Client: The target is the sulfur reduction protein DsrE from Sulfolobales: MAKFLLVVKSQDQLNVNTAVNVAQGLKMMGAEDVKMVFLGPGITALNKKNDISQILSKASENLRKMSIKVYACEMAMKNYNVNRDDLIFFDEISRGADVIVKFANEGYTILTF

The starting nanobody, numbered sequentially along its chain, is: EVQLVESGGGVVQPGGSLRLSCAASGFTLSSYFTAWYRQAAGIERELIASIALTGILNYVDSVKGRFTISRDNSENTMYLQMNSLRAEDTGLYYCARFAMDPGDRNYWGQGTLVTVSS

Here is the predicted structure of the unmutated complex.
Amino acid sequence: MAKFLLVVKSQDQLNVNTAVNVAQGLKMMGAEDVKMVFLGPGITALNKKNDISQILSKASENLRKMSIKVYACEMAMKNYNVNRDDLIFFDEISRGADVIVKFANEGYTILTF
Amino acid sequence: EVQLVESGGGVVQPGGSLRLSCAASGFTLSSYFTAWYRQAAGIERELIASIALTGILNYVDSVKGRFTISRDNSENTMYLQMNSLRAEDTGLYYCARFAMDPGDRNYWGQGTLVTVSS
């Protein structure tokens, strides 16, 4: 069955909200696994100091209950001055490229937002 | 009023079997994403099996081939058949219905205890 990695590279409110809705929808429709990685400007959506993080904050309970794992890109955190303690929600801090290559190799379909 | 009531838990030896039931009222099971979770002492609830809106069944790797989730729409009841039980399967088992619209909420049952001991 299909597996998806959602790459959130935008800090645009509409794109972030769409990514969250698609992640949940894919799971509800029977996707075997859905993962999200926040990289580049997209890391801002996980930063509690930025209002856009309210989207992920409101969704975090469902994402966790649906076992949708969330990865925060280490380099994006550095480039956007986001400390570990600023992250509202994550399962792992990793290099974004490593996450993408790993799951592409495991047969995940990559979607970008 | 939405309710989920689990039953069928008990004490069983390793290698044994149990069948859990989740009786739903106040909503139609087949209209929602529904799932079984388990919770071992001191650990967060773990999603172990689910029925998607499409009817697709999914399982966490640790239970694949041993557990079967199913649904009887005429009884509005979801089941978890657990075979080849292991000590690590011990825990509270919950069924859940997920929210589908912004004004909706997730619902849980009270849980049914499964103890696997030799």

Consultant: Every structure and outcome here comes from a computational prediction, not a laboratory measurement.

Client: What's the binding outcome of changing the binder's phenylalanine 98 to leucine?

Consultant: No meaningful shift is predicted. In CDR3, Phe98 rests against the target's helical residues Lys65 and Met66. The smaller leucine keeps only Met66, which seems sufficient in this setting. The starting design remains the current lead.

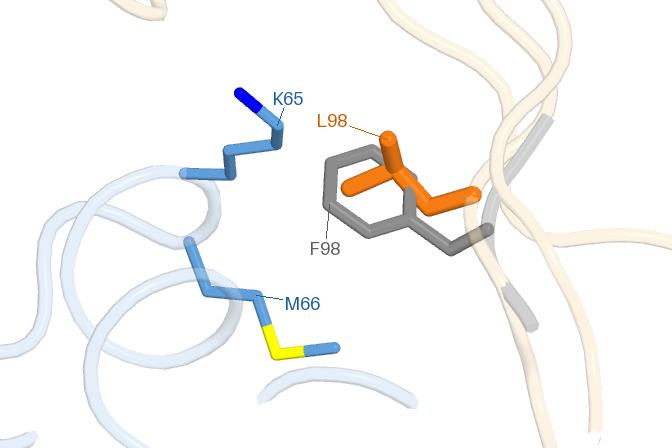
Phenylalanine 98 (gray) to leucine (orange), with target Lys65 and Met66 (blue). Dashes in these pictures mark polar contacts in a single prediction; a bond that most other predictions lack is treated as absent in the text.

Client: Say whether leucine 53 to isoleucine hurts or helps binding.

Consultant: It helps in the prediction, and this design becomes the current lead. Both versions of this CDR2 residue make a backbone-to-backbone hydrogen bond with target Met28 and lie against target Met29, so the contacts don't explain the gain.

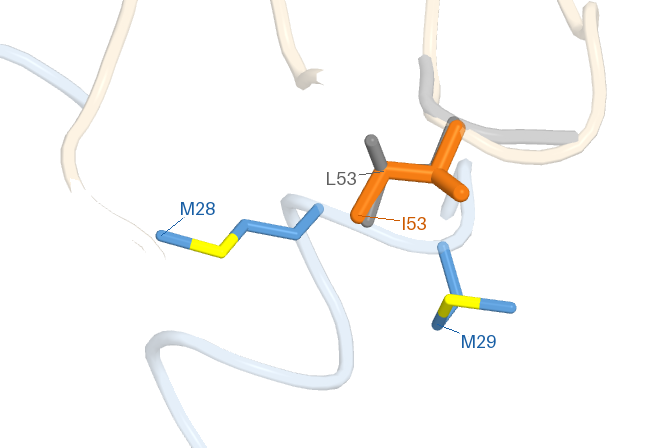
Leucine 53 to isoleucine, with target Met28 and Met29.

Client: Could phenylalanine 98 to glutamate boost affinity?

Consultant: No, it is expected to reduce binding sharply. Where Phe98 lies against target Lys65 and Met66, the glutamate design has no reliable placement at all. Lysine might seem a natural partner for an acid, but its hydrocarbon stem and the neighboring methionine probably make a poor place to bury a charge.

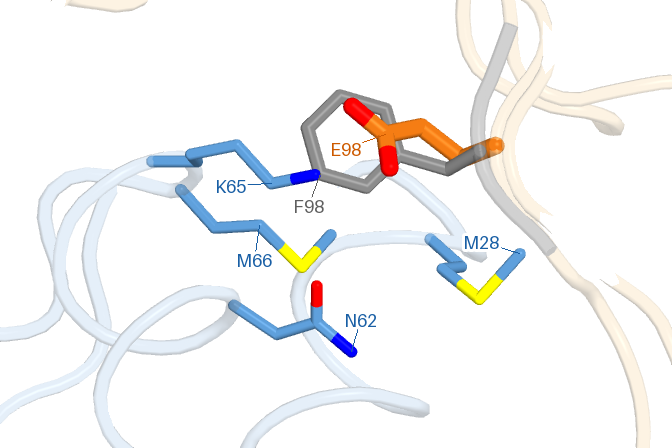
Phenylalanine 98 to glutamate, with target Met28, Asn62, Lys65 and Met66.

Client: Claim: phenylalanine 33 to isoleucine makes a better binder than the current lead. Agree or disagree?

Consultant: Disagree; predicted binding is far worse. The ring of Phe33, in CDR1, sits against target Lys27 and Met28, and with isoleucine the complex becomes uncertain. Hydrophobicity alone appears insufficient, perhaps because a short, branched chain lacks the ring's reach and flat face.

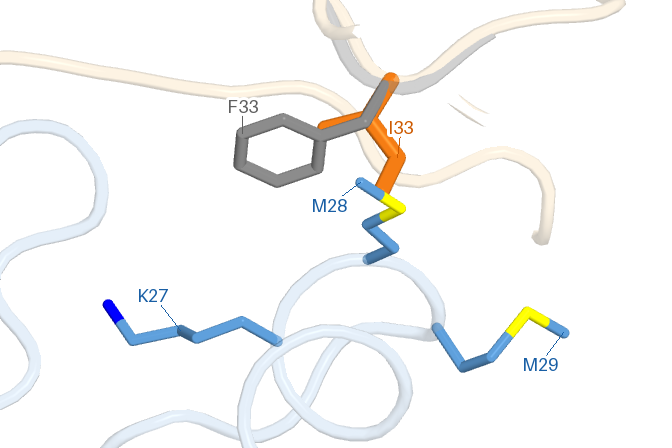
Phenylalanine 33 to isoleucine, overlaid on the earlier design's pose, with target Lys27, Met28 and Met29.

Client: With Ile53 now in place, what's the outcome of phenylalanine 98 to leucine?

Consultant: A reduction in predicted binding, so Phe98 stays. Leucine again keeps target Met66 and gives up Lys65, while binder Met100 now settles against target Met28. The contacts don't show why the cost appears only now, but a substitution tolerated in one design need not be tolerated in the next.

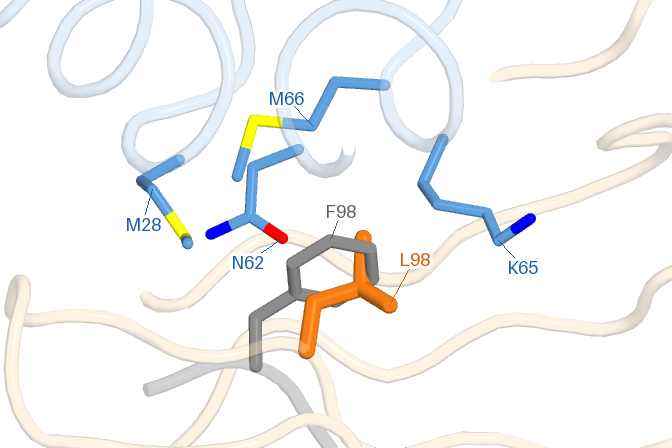
Phenylalanine 98 to leucine, with target Met28, Asn62, Lys65 and Met66.

Client: Does methionine 100 to asparagine hurt or help?

Consultant: It helps computed binding, and Asn100 joins Ile53 in the current lead. Met100, in CDR3, has no consistent contact with the target. Asparagine only grazes target Met28, but binder Ile53 now packs against that residue too. The benefit may be indirect, with a smaller, polar side chain letting nearby loops settle differently.

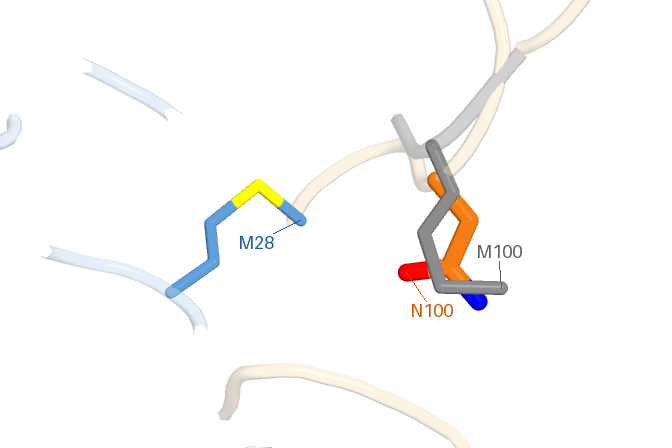
Methionine 100 to asparagine, with target Met28.

Client: Could asparagine 58 to lysine strengthen binding?

Consultant: No, modelled binding falls steeply. Asn58, in CDR2, hydrogen-bonds to the backbone of Gly30 in a target loop. Lysine bonds instead to the backbone of target Ala31 and Glu32 and leans on Glu32, while binder Phe98 picks up target Asn62. These plausible contacts don't explain the loss, though accommodating a long, charged chain here may be costly.

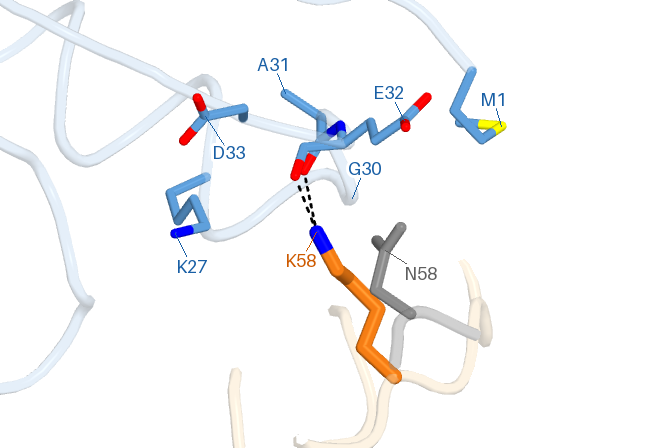
Asparagine 58 to lysine, with target Met1, Lys27, Gly30, Ala31, Glu32 and Asp33.

Client: Claim: threonine 54 to tryptophan improves on the current lead. Agree or disagree?

Consultant: Disagree; it is predicted to bind far worse. Thr54, in CDR2, both touches target Met29 and hydrogen-bonds to its backbone. Tryptophan keeps the packing but loses the bond, and binder Ile53 stops packing against target Met28. A bulky ring apparently cannot stand in for a small, well-placed hydroxyl.

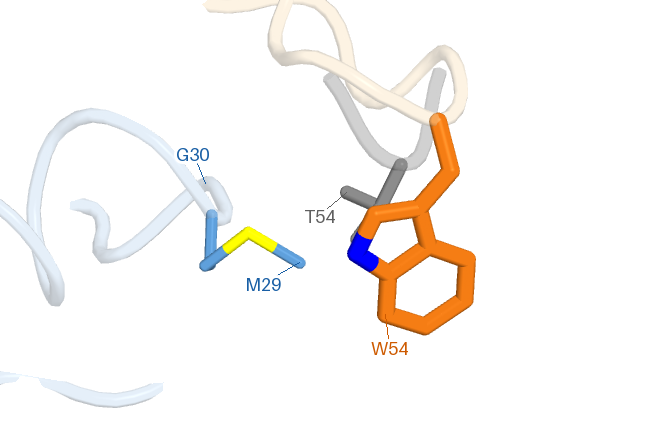
Threonine 54 to tryptophan, with target Met29 and Gly30.

Client: What's the binding outcome of asparagine 58 to proline?

Consultant: A large predicted reduction, with no dependable arrangement of the two proteins. Proline cannot donate the hydrogen bond that Asn58 makes to target Gly30. It also restricts the binder's own backbone, which could distort this end of CDR2.

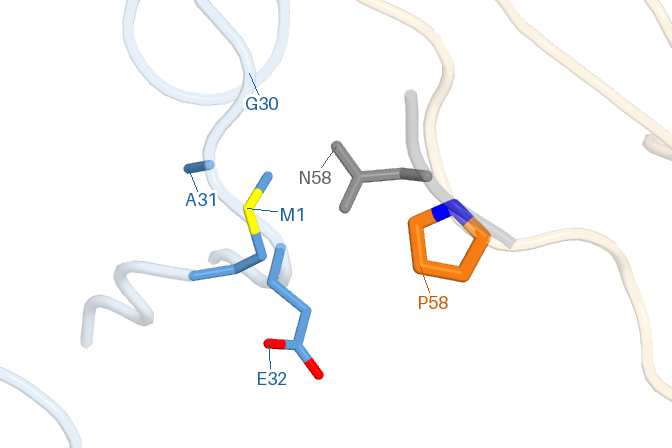
Asparagine 58 to proline, with target Met1, Gly30, Ala31 and Glu32.

Client: Say whether leucine 57 to phenylalanine hurts or helps.

Consultant: Neither, by the prediction, so Leu57 stays. This CDR2 leucine only brushes target Met1, and phenylalanine finds no lasting contact. The extra hydrophobic surface seems to have nothing to lie against.

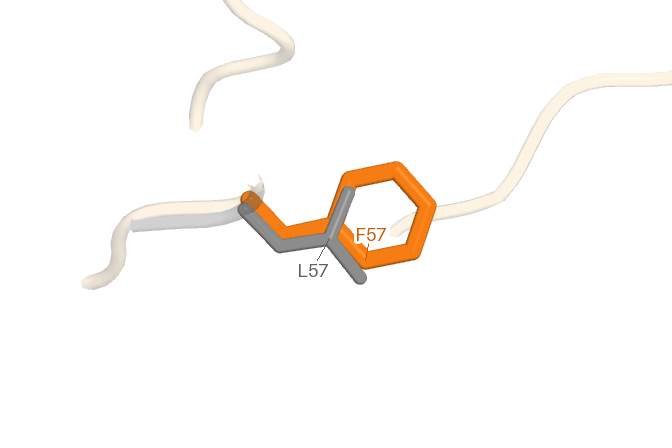
Leucine 57 to phenylalanine, with no target residue close enough to draw.

Client: Could phenylalanine 33 to tryptophan boost affinity?

Consultant: Yes, it is expected to, and Trp33 enters the current lead. Phenylalanine contacts target Lys27 and Met28, whereas tryptophan spans Met28 and Met66. The larger ring probably benefits from bridging these methionines, whose flexible, sulfur-containing chains fit well against aromatic faces. The gain comes even though binder Ile53 loses its packing against Met28.

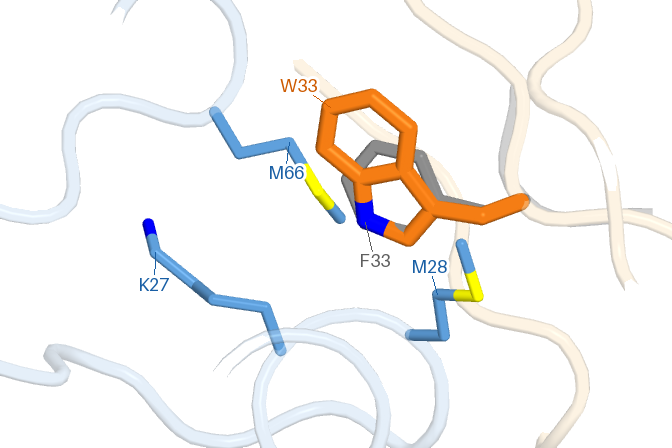
Phenylalanine 33 to tryptophan, with target Lys27, Met28 and Met66.

Client: Claim: the threonine 54 to alanine design binds better than the current lead. Agree or disagree?

Consultant: Disagree; computed binding is worse. Alanine gives up both the packing and the backbone hydrogen bond to target Met29, leaving no stable contact. Both a smaller and a larger replacement lose that bond and fare worse, which suggests that threonine's hydroxyl matters.

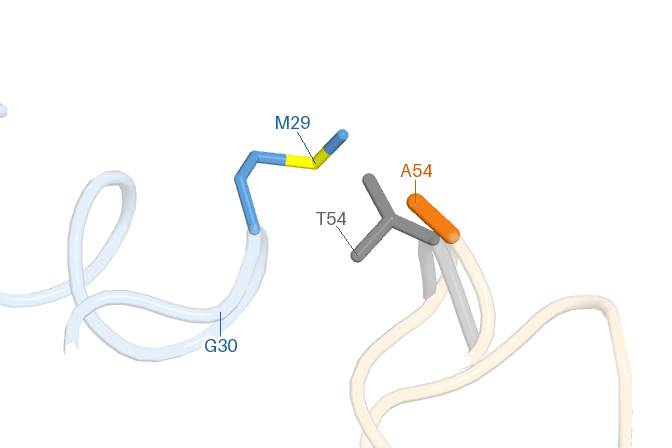
Threonine 54 to alanine, with target Met29 and Gly30.

Client: What happens to binding with asparagine 58 to isoleucine?

Consultant: No meaningful shift in the prediction, so Asn58 is kept. In the current lead it touches target Met1 as well as bonding to Gly30. Isoleucine drops the bond but lies against target Met1 and Glu32. Packing can apparently compensate, so losing the Gly30 bond is unlikely to be the whole problem with lysine or proline.

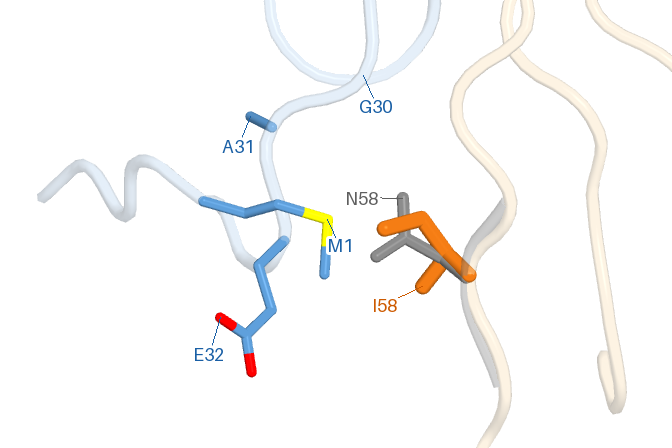
Asparagine 58 to isoleucine, with target Met1, Gly30, Ala31 and Glu32.

Client: Does alanine 52 to valine hurt or help?

Consultant: It hurts predicted binding badly. Ala52, in CDR2, tucks its methyl group against target Met29, and the valine design has no trustworthy docked structure. The likely reason is space, since a branched side chain could crowd the methionine or the binder's own loop.

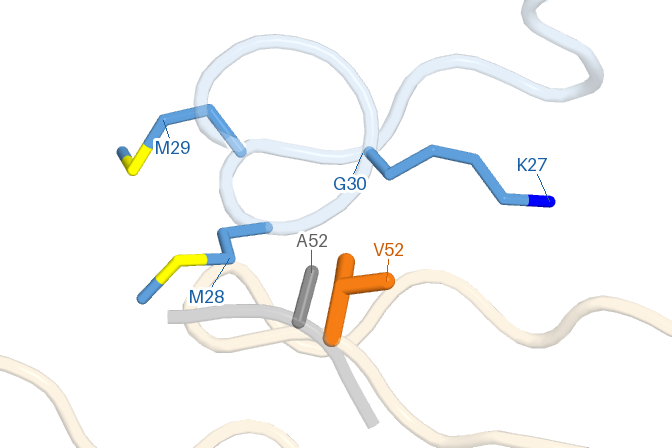
Alanine 52 to valine, with target Lys27, Met28, Met29 and Gly30.

Client: Could tryptophan 33 to isoleucine tighten binding?

Consultant: No, it is predicted to weaken binding greatly. Trp33 bridges target Met28 and Met66, while isoleucine leaves the binder's placement unresolved. This echoes the earlier isoleucine design and supports the inference that position 33 needs a broad aromatic surface.

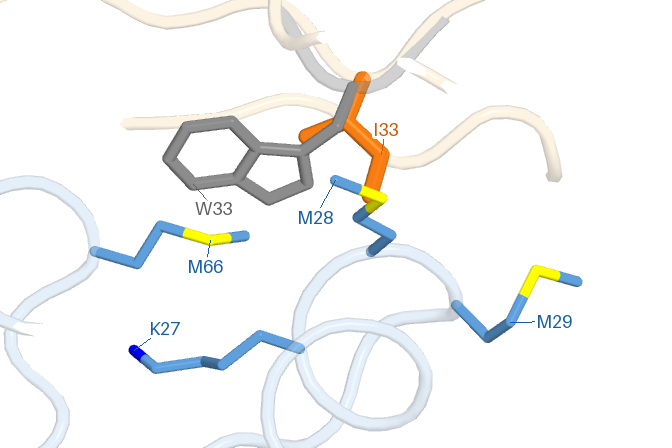
Tryptophan 33 to isoleucine, overlaid on the earlier design's pose, with target Lys27, Met28, Met29 and Met66.

Client: Claim: threonine 28 to alanine beats the current lead. Agree or disagree?

Consultant: Disagree; modelled binding is about equal, and the substitution is not carried forward. The binder's Thr28 lies in CDR1, but neither it nor alanine steadily engages the target, so there is presumably little to gain or lose.

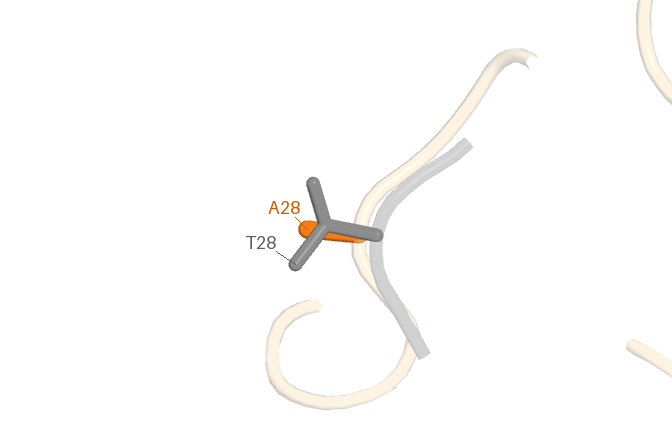
Binder threonine 28 to alanine, with no target residue near enough to show.

Client: What's the binding outcome of alanine 99 to serine?

Consultant: No meaningful shift is expected, and Ala99 stays. Either residue at this CDR3 position just skims target Met28, and the added hydroxyl finds no hydrogen-bond partner on the target.

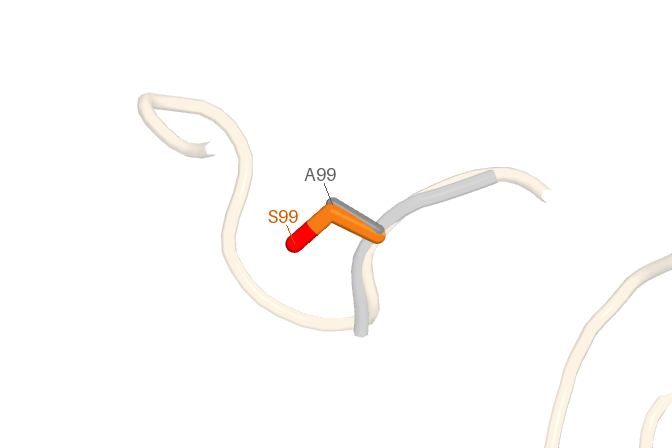
Alanine 99 to serine, with no target residue close enough to draw.

Client: Say whether asparagine 106 to threonine hurts or helps.

Consultant: It hurts, with a large drop in predicted binding. Asn106, in CDR3, hydrogen-bonds to Asn62 on a target helix. Threonine hardly reaches that residue, and the binder's framework Leu47 also loses contact with target Met66. Threonine's polar group sits closer to the backbone, probably too close to preserve the bond.

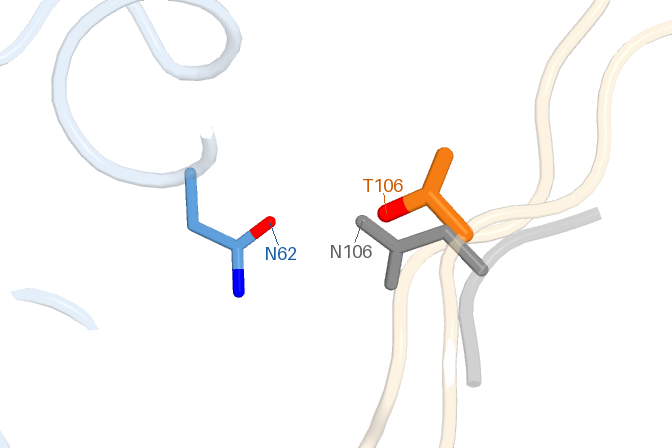
Asparagine 106 to threonine, with target Asn62.

Client: Which design is best overall?

Consultant: The one combining leucine 53 to isoleucine, methionine 100 to asparagine and phenylalanine 33 to tryptophan. It is predicted to bind far better than the starting nanobody, and its interface is modelled with confidence.

Its sequence is: EVQLVESGGGVVQPGGSLRLSCAASGFTLSSYWTAWYRQAAGIERELIASIAITGILNYVDSVKGRFTISRDNSENTMYLQMNSLRAEDTGLYYCARFANDPGDRNYWGQGTLVTVSS

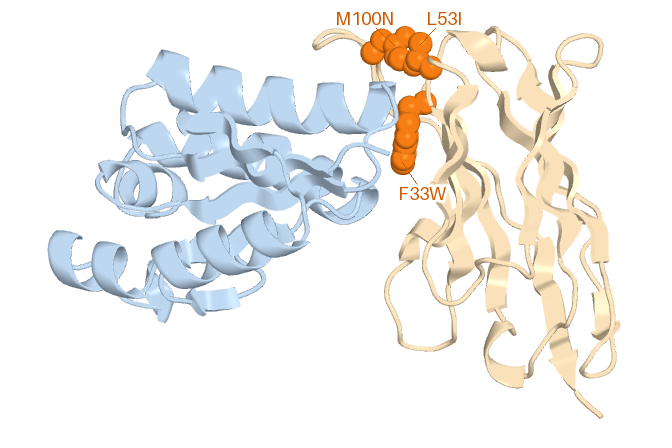
The whole final complex, with the target pale blue, the binder pale orange and the side chains that differ from the start as orange spheres.

Client: So what does this target want from a binder?

Consultant: The predictions favor aromatic rings against its methionine-rich surface. Tryptophan is the best residue tried at binder position 33, where it spans target Met28 and Met66. Phenylalanine suits position 98, lying against target Asn62, Lys65 and Met66 in the final design.

Around target Met29, they favor a close fit from CDR2: a small alanine at 52, isoleucine at 53, and threonine at 54 for its hydrogen bond to the target's backbone. In CDR3, they favor asparagine at 106 for its bond to target Asn62, and asparagine over methionine at the peripheral position 100. Position 58 accepts asparagine or isoleucine. Binder Ile56 contacts target Met1 and Gly30, and framework residues Tyr37, Leu47 and Trp108 together cover target Lys65 and Met66, though no substitution tests these positions.

The predictions argue against isoleucine at 33, extra bulk at 52, losing the hydroxyl at 54, lysine or proline at 58, glutamate or leucine at 98, and threonine at 106. The substitutions tried at binder positions 28, 57 and 99, which scarcely meet the target, offer no expected gain.